User: How can a small protein cover a site where exposed hydrophobic side chains lie among arginines and glutamines? The target is a putative pre-16S rRNA nuclease from unclassified Candidatus Peregrinibacteria, possibly just one domain, and the binder has 93 residues.

Target: MSKILALDYGASRIGVAVSDLRQTVAFPREPLLNNSVWEKDLDQIIQTEQITKIILGNPLNQQGKPSEQSQIVKTLRDKLERELGVTVELIDERYTTVQARRNFNLAKIPTRRQKGLIDSAAAQIMLQMYLDRNN

Starting binder: EKYSIPKTFIYTLTIIDGDKEYDFFILIIKKTIEGKKYLFINILIFIKEIKDPKKSPSLLLSIVIMIDEDGNIHIASQLLDDKGKILYEKGFQ

Computed backbone of the complex, before any changes:
């Protein structure tokens, strides 16, 4: 089998998670910065981990209607499929949204990297639910 | 069907050994989805070459601990090289 990657796309940070080869476990990864080269960095991950499918969170509001971010995500899905040659499936984020909390032991403001890893844990949950539904 | 807001906890520890810096991240996520409770405990260890500050840290080891609704504990792990290639992995046990 091949691996599945999940993206939690945000304006500044992009959470990343990947499955194992048997598609049973979601592992969080180093997040990406939403900068001018993030798609090239993603393509590197795709090649290194032999990813054939990306799931991409679709941020709907609580009534199941598209948000402003949802339009950005739909455009992104089409671009990634075209340019990276992988299948991209949108997943409803209403059930996977993770709100960061300040429950850090040291009572410190999280760094940008720590915030990105929390975003990757959100991508992990979304991917794990997808894997559980499709096994 | 009630949603609960997930609770996320992150703890970090840095250990320096010779020319290597090891960053430990413990990420704990709780989520209730369609009445089922999921608990994930992630242990991520990143390694960085101290003498090359331009090189980004690389993920060395990832451990996922999932506690399902029934309280069963499932552990999986991946060991990676500095280019992100899997050197060893073990799925849920």

Expert: It has to bury nonpolar surface while leaving polar groups with partners or access to water. The starting binder lays its strands across target helix residues L117, I118, A121 and I125, and over V25, F27 and P28, with target R29 and R113 nearby. All structures and outcomes here are computed, not measured, with each effect resting on a model's assessment of the interface.

User: What does D to K at binder position 17 do?

Expert: The design comes out ahead in the prediction and becomes the parent sequence. Neither side chain at this strand position contacts the target steadily. Binder F92 gains packing and a backbone hydrogen bond with target T24, so the benefit may be indirect.

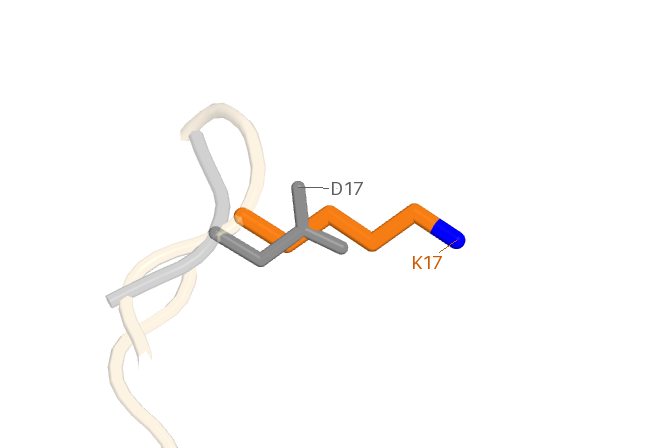
D to K at binder position 17, with the old side chain gray and the new one orange; target residues, blue in these close-ups, are too distant to appear. Each close-up shows one of several predicted models, with close polar atoms joined by dashes; the description keeps to bonds found in a majority of the models.

User: What about K to T at position 7, T to I at 8, I to M at 29 and Q to M at 78?

Expert: Computed binding goes down sharply, and the model finds no convincing placement. In the parent sequence, binder T8 and I29 rest against target I118, A121 and I125, while binder Q78 packs against target F27 and hydrogen-bonds to R29. Methionine cannot replace that amide, but no single substitution can be blamed.

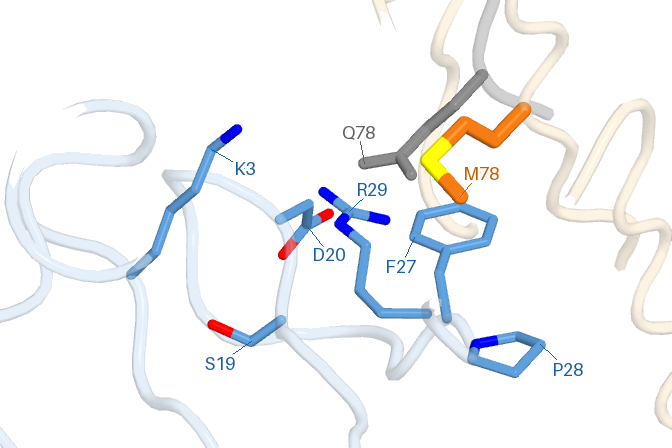
Q to M at binder position 78, near target F27, P28 and R29.

User: And K to T at position 7, F to T at 40, L to D at 59 and Q to M at 78?

Expert: This design falls far behind in the prediction, with the binder docked differently. Binder T40 loses the phenylalanine's packing against target I125 and Q128. Binder M78 lies against target F27 and P28 without the hydrogen bond to R29, and binder T7 and D59 have no lasting contacts. Lost packing and lost polar pairing may both contribute.

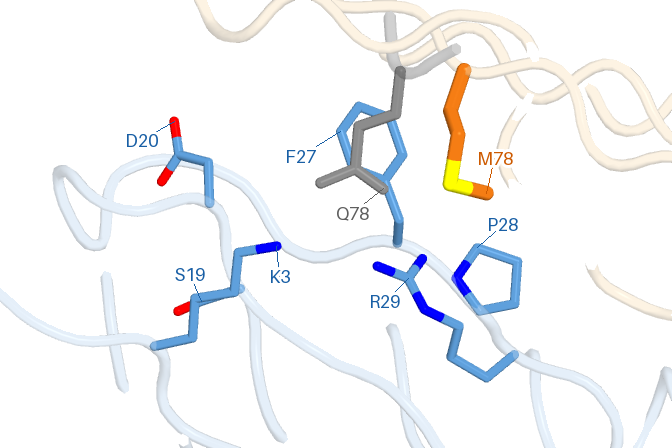
Q to M at binder position 78, with target D20, F27, P28 and R29.

User: How about I to Q at position 10 with K to S at 83?

Expert: The pair is expected to reduce affinity greatly, and no reliable pose emerges. Binder I10 normally packs against target F104 and Q114, while binder K83 only grazes target T48. A polar amide may suit the phenyl ring poorly, though the substitutions are not separated.

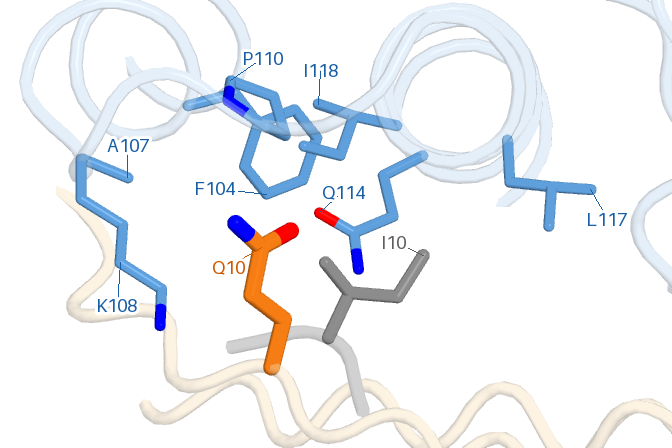
I to Q at binder position 10, near target F104, Q114 and I118.

User: What follows from Y to K at position 3 and L to I at 59?

Expert: Computed binding goes down. Binder Y3, in a loop, packs against target Y95, whereas lysine finds no steady partner. Binder I59 loses the leucine's faint contact with target R29, and binder F92 loses its hydrogen bond to target T24. The missing ring is one plausible cause.

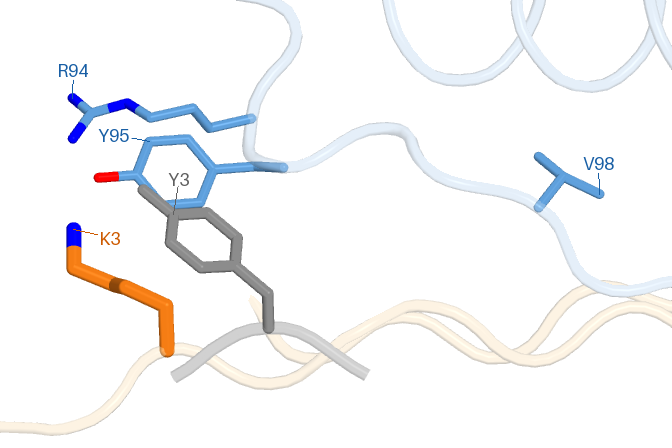
Y to K at binder position 3, beside target R94, Y95 and V98.

User: And K to Q at position 7 with K to Y at 85?

Expert: The design comes out behind in the prediction. Binder Y85 packs against target T48, which the lysine only brushes, while binder Q7 loses a marginal contact with target N103. Elsewhere, binder I10 leaves target Q114 and binder F25 trades target R113 for I118, so the peripheral gain may come at the cost of the wider fit.

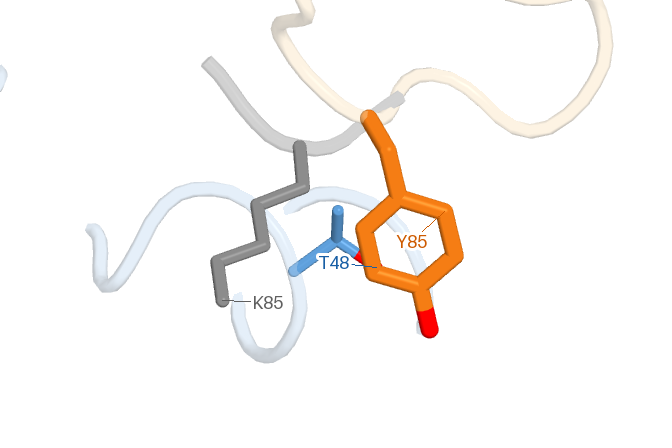
K to Y at binder position 85, next to target T48.

User: What about F to I at position 9, L to M at 27, L to I at 44 and G to E at 84?

Expert: A large drop in affinity is expected. Binder residue 9 moves from target N105 to N103, and binder residue 44 from target P28 to L117. Binder M27 still meets target A121, while binder E84 skims target E30 and E49. Altered shapes and like charges could both matter.

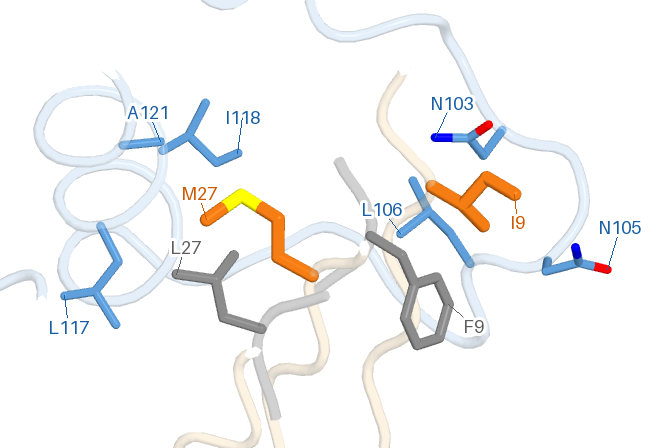
L to M at binder position 27 and F to I at 9, with target N103, N105, L117 and A121.

User: How do L to M at position 44 and K to E at 90 fare?

Expert: They leave the design behind in the prediction. Binder M44 keeps target P28 and also reaches R29 and L117, while binder E90 loses a light touch on target F27. However, binder I10 and F25 again separate from target Q114 and R113, respectively. A longer reach at one position need not improve the whole interface.

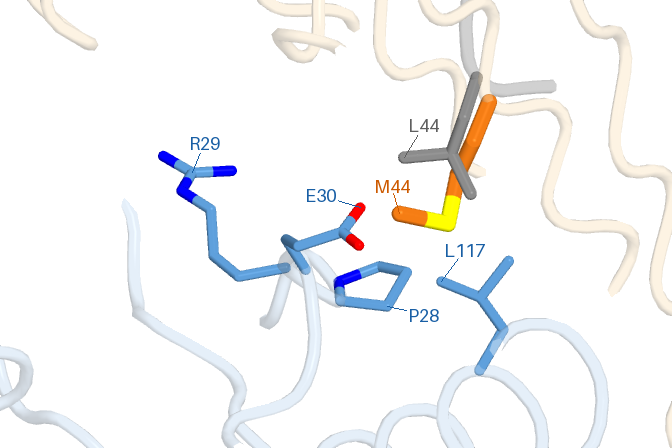
L to M at binder position 44, among target P28, R29, E30 and L117.

User: What happens with E to D at position 1 and F to L at 25?

Expert: Computed binding goes down. Binder residue 1 has no steady contact either way. Binder F25 lies against target R113 and L117, but leucine only grazes target Q114 and L117. A flat ring can pack along both arginine and leucine, so its loss may contribute.

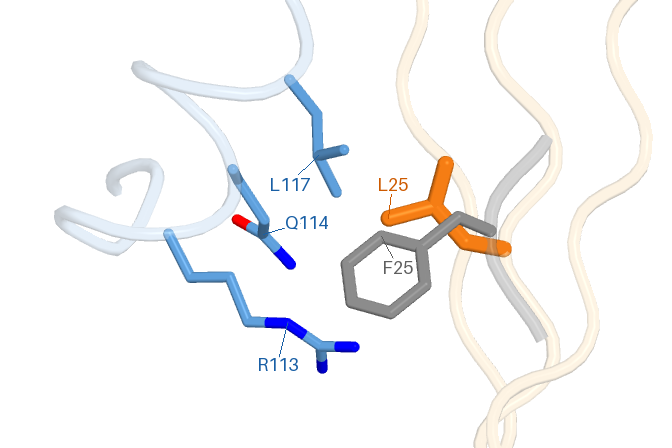
F to L at binder position 25, facing target R113, Q114 and L117.

User: And K to R at position 2 with L to E at 59?

Expert: This design lands far behind in the prediction and lacks a dependable pose. In the parent sequence, binder K2 has no steady partner and binder L59 merely brushes target R29. Those contacts do not explain so large an effect.

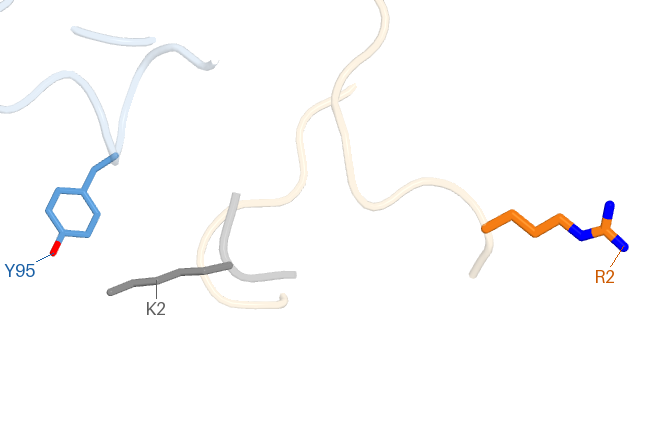
K to R at binder position 2 near target Y95, with the variant laid onto the earlier pose.

User: What does D to N at position 23 do alone?

Expert: It is expected to reduce affinity. Binder D23 forms a salt bridge with target R113, whereas the neutral asparagine hardly reaches it. Binder F92 also lets go of target T24. The charge pair appears useful in this parent sequence.

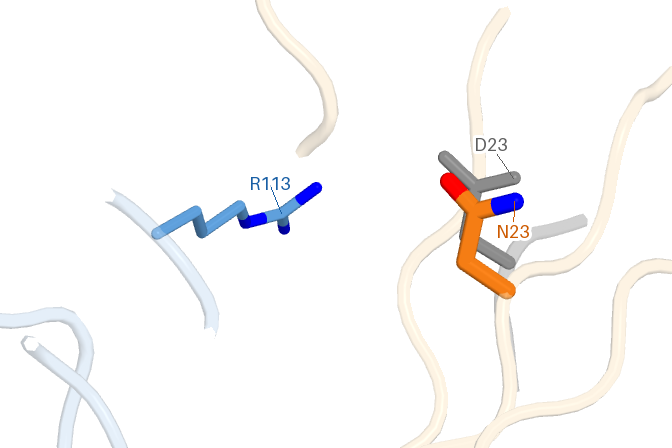
D to N at binder position 23, beside target R113.

User: What about F to W at position 25, I to Y at 86, E to Y at 89 and K to Y at 90?

Expert: Computed binding falls steeply, with no trustworthy placement. The substitutions enlarge binder F25, which lies against target R113 and L117, and remove binder E89's salt bridge to target K3. Binder I86 and K90 have only glancing contacts beforehand. The added rings may crowd the interface or disturb the fold.

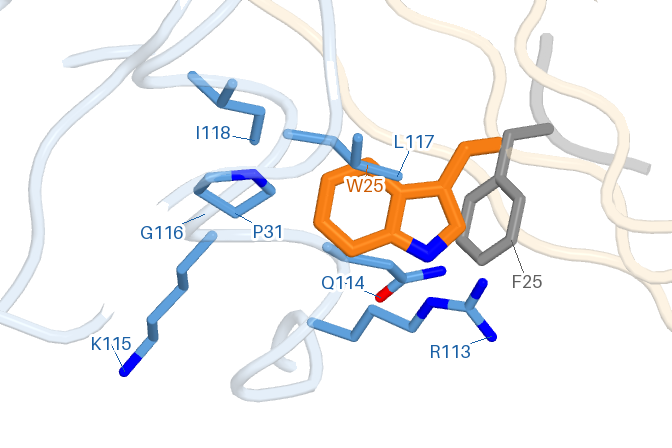
F to W at binder position 25 near target R113, Q114 and L117, with the variant laid onto the earlier pose.

User: And K to E at position 7, D to N at 23, K to A at 31 and M to K at 66?

Expert: Computed binding goes up, and this becomes the parent sequence. Binder N23 now hydrogen-bonds to target R113 in place of the salt bridge. Binder A31 gives up the lysine's packing and hydrogen bond with target T96 and just touches I125. Binder E7 has no steady partner, binder K66 grazes target D132, and binder Y3 gains target M129. Since N23 alone is unfavorable in the prediction, the accompanying substitutions seem to matter, though none is isolated.

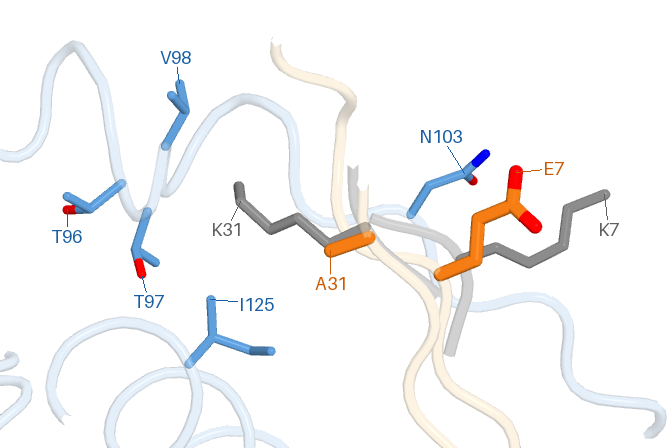
K to A at binder position 31 and K to E at 7, with target T96, N103 and I125.

User: How about S to F at position 77 and F to Y at 92?

Expert: Computed binding is about unchanged, so neither is kept. Binder F77 only brushes target F27, as serine does. Binder Y92 retains target V25 and hydrogen-bonds to Q128, but loses the contacts with T24. The gains and losses may cancel.

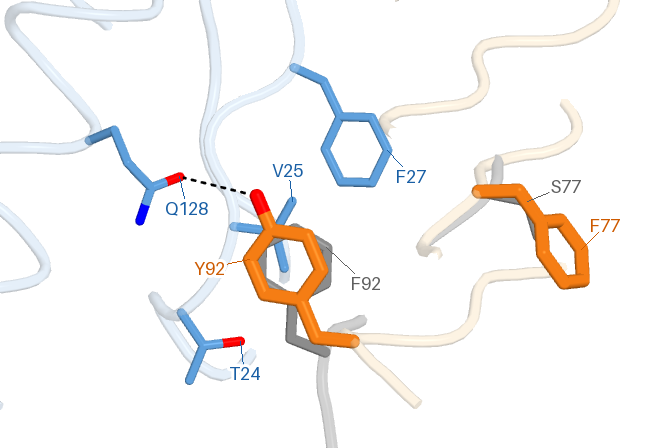
F to Y at binder position 92 and S to F at 77, with target T24, V25, F27 and Q128.

User: And F to K at position 25 with F to Q at 40?

Expert: The design is roughly level in the prediction, and the parent sequence stays. Binder K25 packs against target Q114 instead of R113 and L117, and binder Q40 against target Q124 instead of I125 and Q128. Binder L27 picks up target L117 and binder P6 picks up I125, perhaps compensating. Neither ring appears indispensable here.

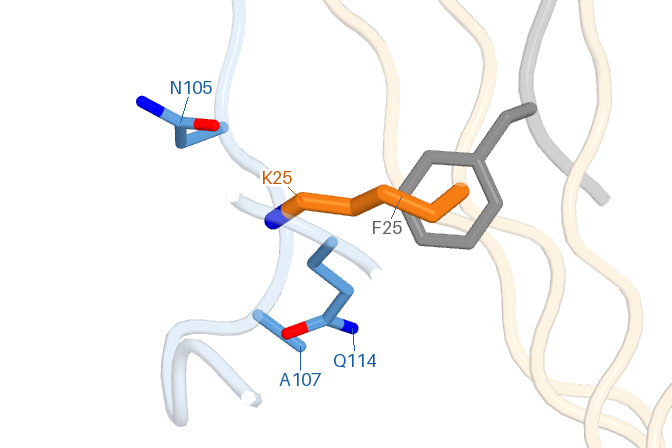
F to K at binder position 25 near target N105, A107 and Q114, with the old binder laid onto the new pose.

User: What about Y to H at position 3 and K to L at 30?

Expert: The pair is expected to enhance affinity and is carried forward. Binder H3 keeps target M129 but leaves Y95, and binder residue 30 has no steady contact before or after. Binder L27 gains target L117 and I118 and binder P6 gains I125, while binder T8, I10 and T12 lose some packing. Similar shifts accompany the previous design, so they do not fully explain the gain.

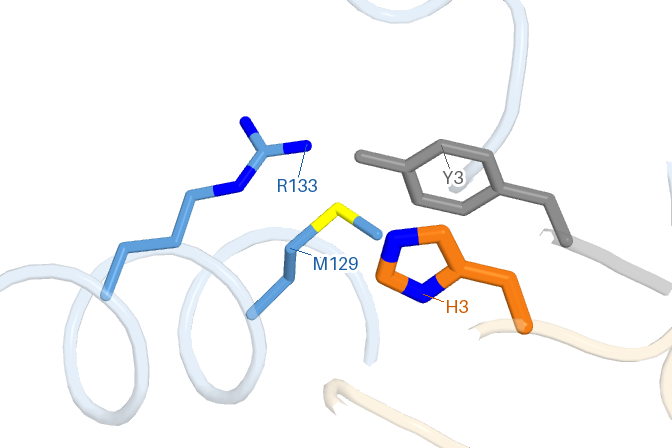
Y to H at binder position 3 near target M129 and R133, with the old binder laid onto the new pose.

User: What does I to F at position 10 do?

Expert: Computed binding stays about the same, and isoleucine is retained. Binder I10 packs against target F104, while phenylalanine lies against target R101 and R102 instead, apparently an even exchange.

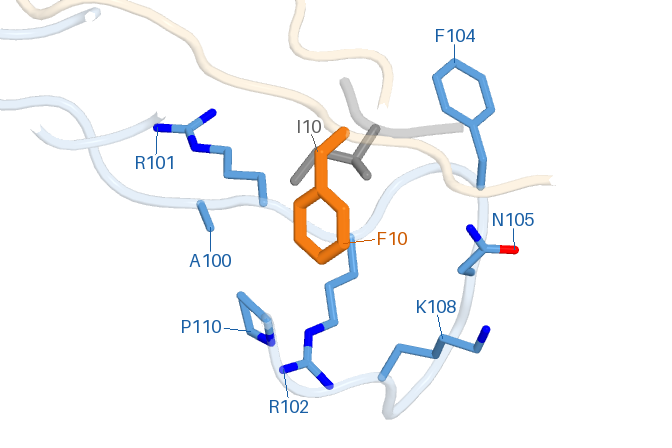
I to F at binder position 10, with target R101, R102 and F104.

User: Which design is best overall, and what does this target want?

Expert: The best carries binder H3, E7, K17, N23, L30, A31 and K66. It comes out far ahead of the start in the prediction, with a confidently modelled interface.

Final binder: EKHSIPETFIYTLTIIKGDKEYNFFILIILATIEGKKYLFINILIFIKEIKDPKKSPSLLLSIVIKIDEDGNIHIASQLLDDKGKILYEKGFQ

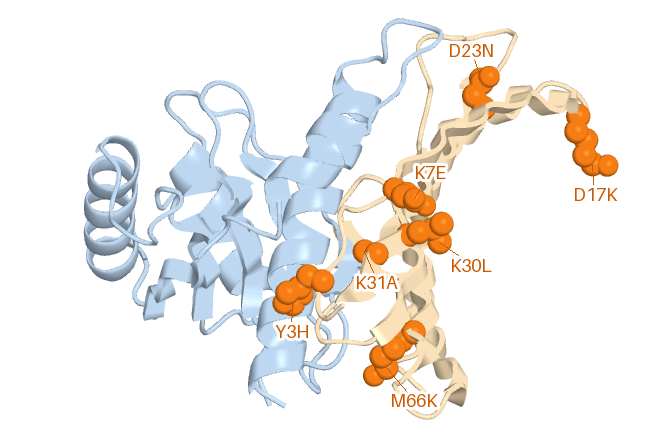
The final complex, with the target pale blue, the binder pale orange and side chains that differ from the start as orange spheres.

The predictions favor a largely nonpolar strand face. Binder F25, L27, I29 and F40 cover target L117, I118 and I125, although positions 25 and 40 tolerate lysine and glutamine together in one design. Binder L60, V64, A76 and F92 cover target V25, F27 and P28. Position 10 accepts either of the hydrophobic residues I and F, and position 3 does well with a ring near target M129.

Polar partners complete the modelled interface. Binder N42 and Q78 hydrogen-bond to target Q124 and R29, binder S58 to target R113, and binder Y38 to target Q128 and D132, while binder E34 forms a salt bridge with target R133. These roles are mostly inferred from contacts alone.

The predictions disfavor designs with methionine at binder position 78, glutamine at 10, an acid at 59, a replacement for L44 or several added bulky rings, though all of these come in combinations. They favor judging a substitution by the whole fit, since an extra local contact can accompany weaker computed binding.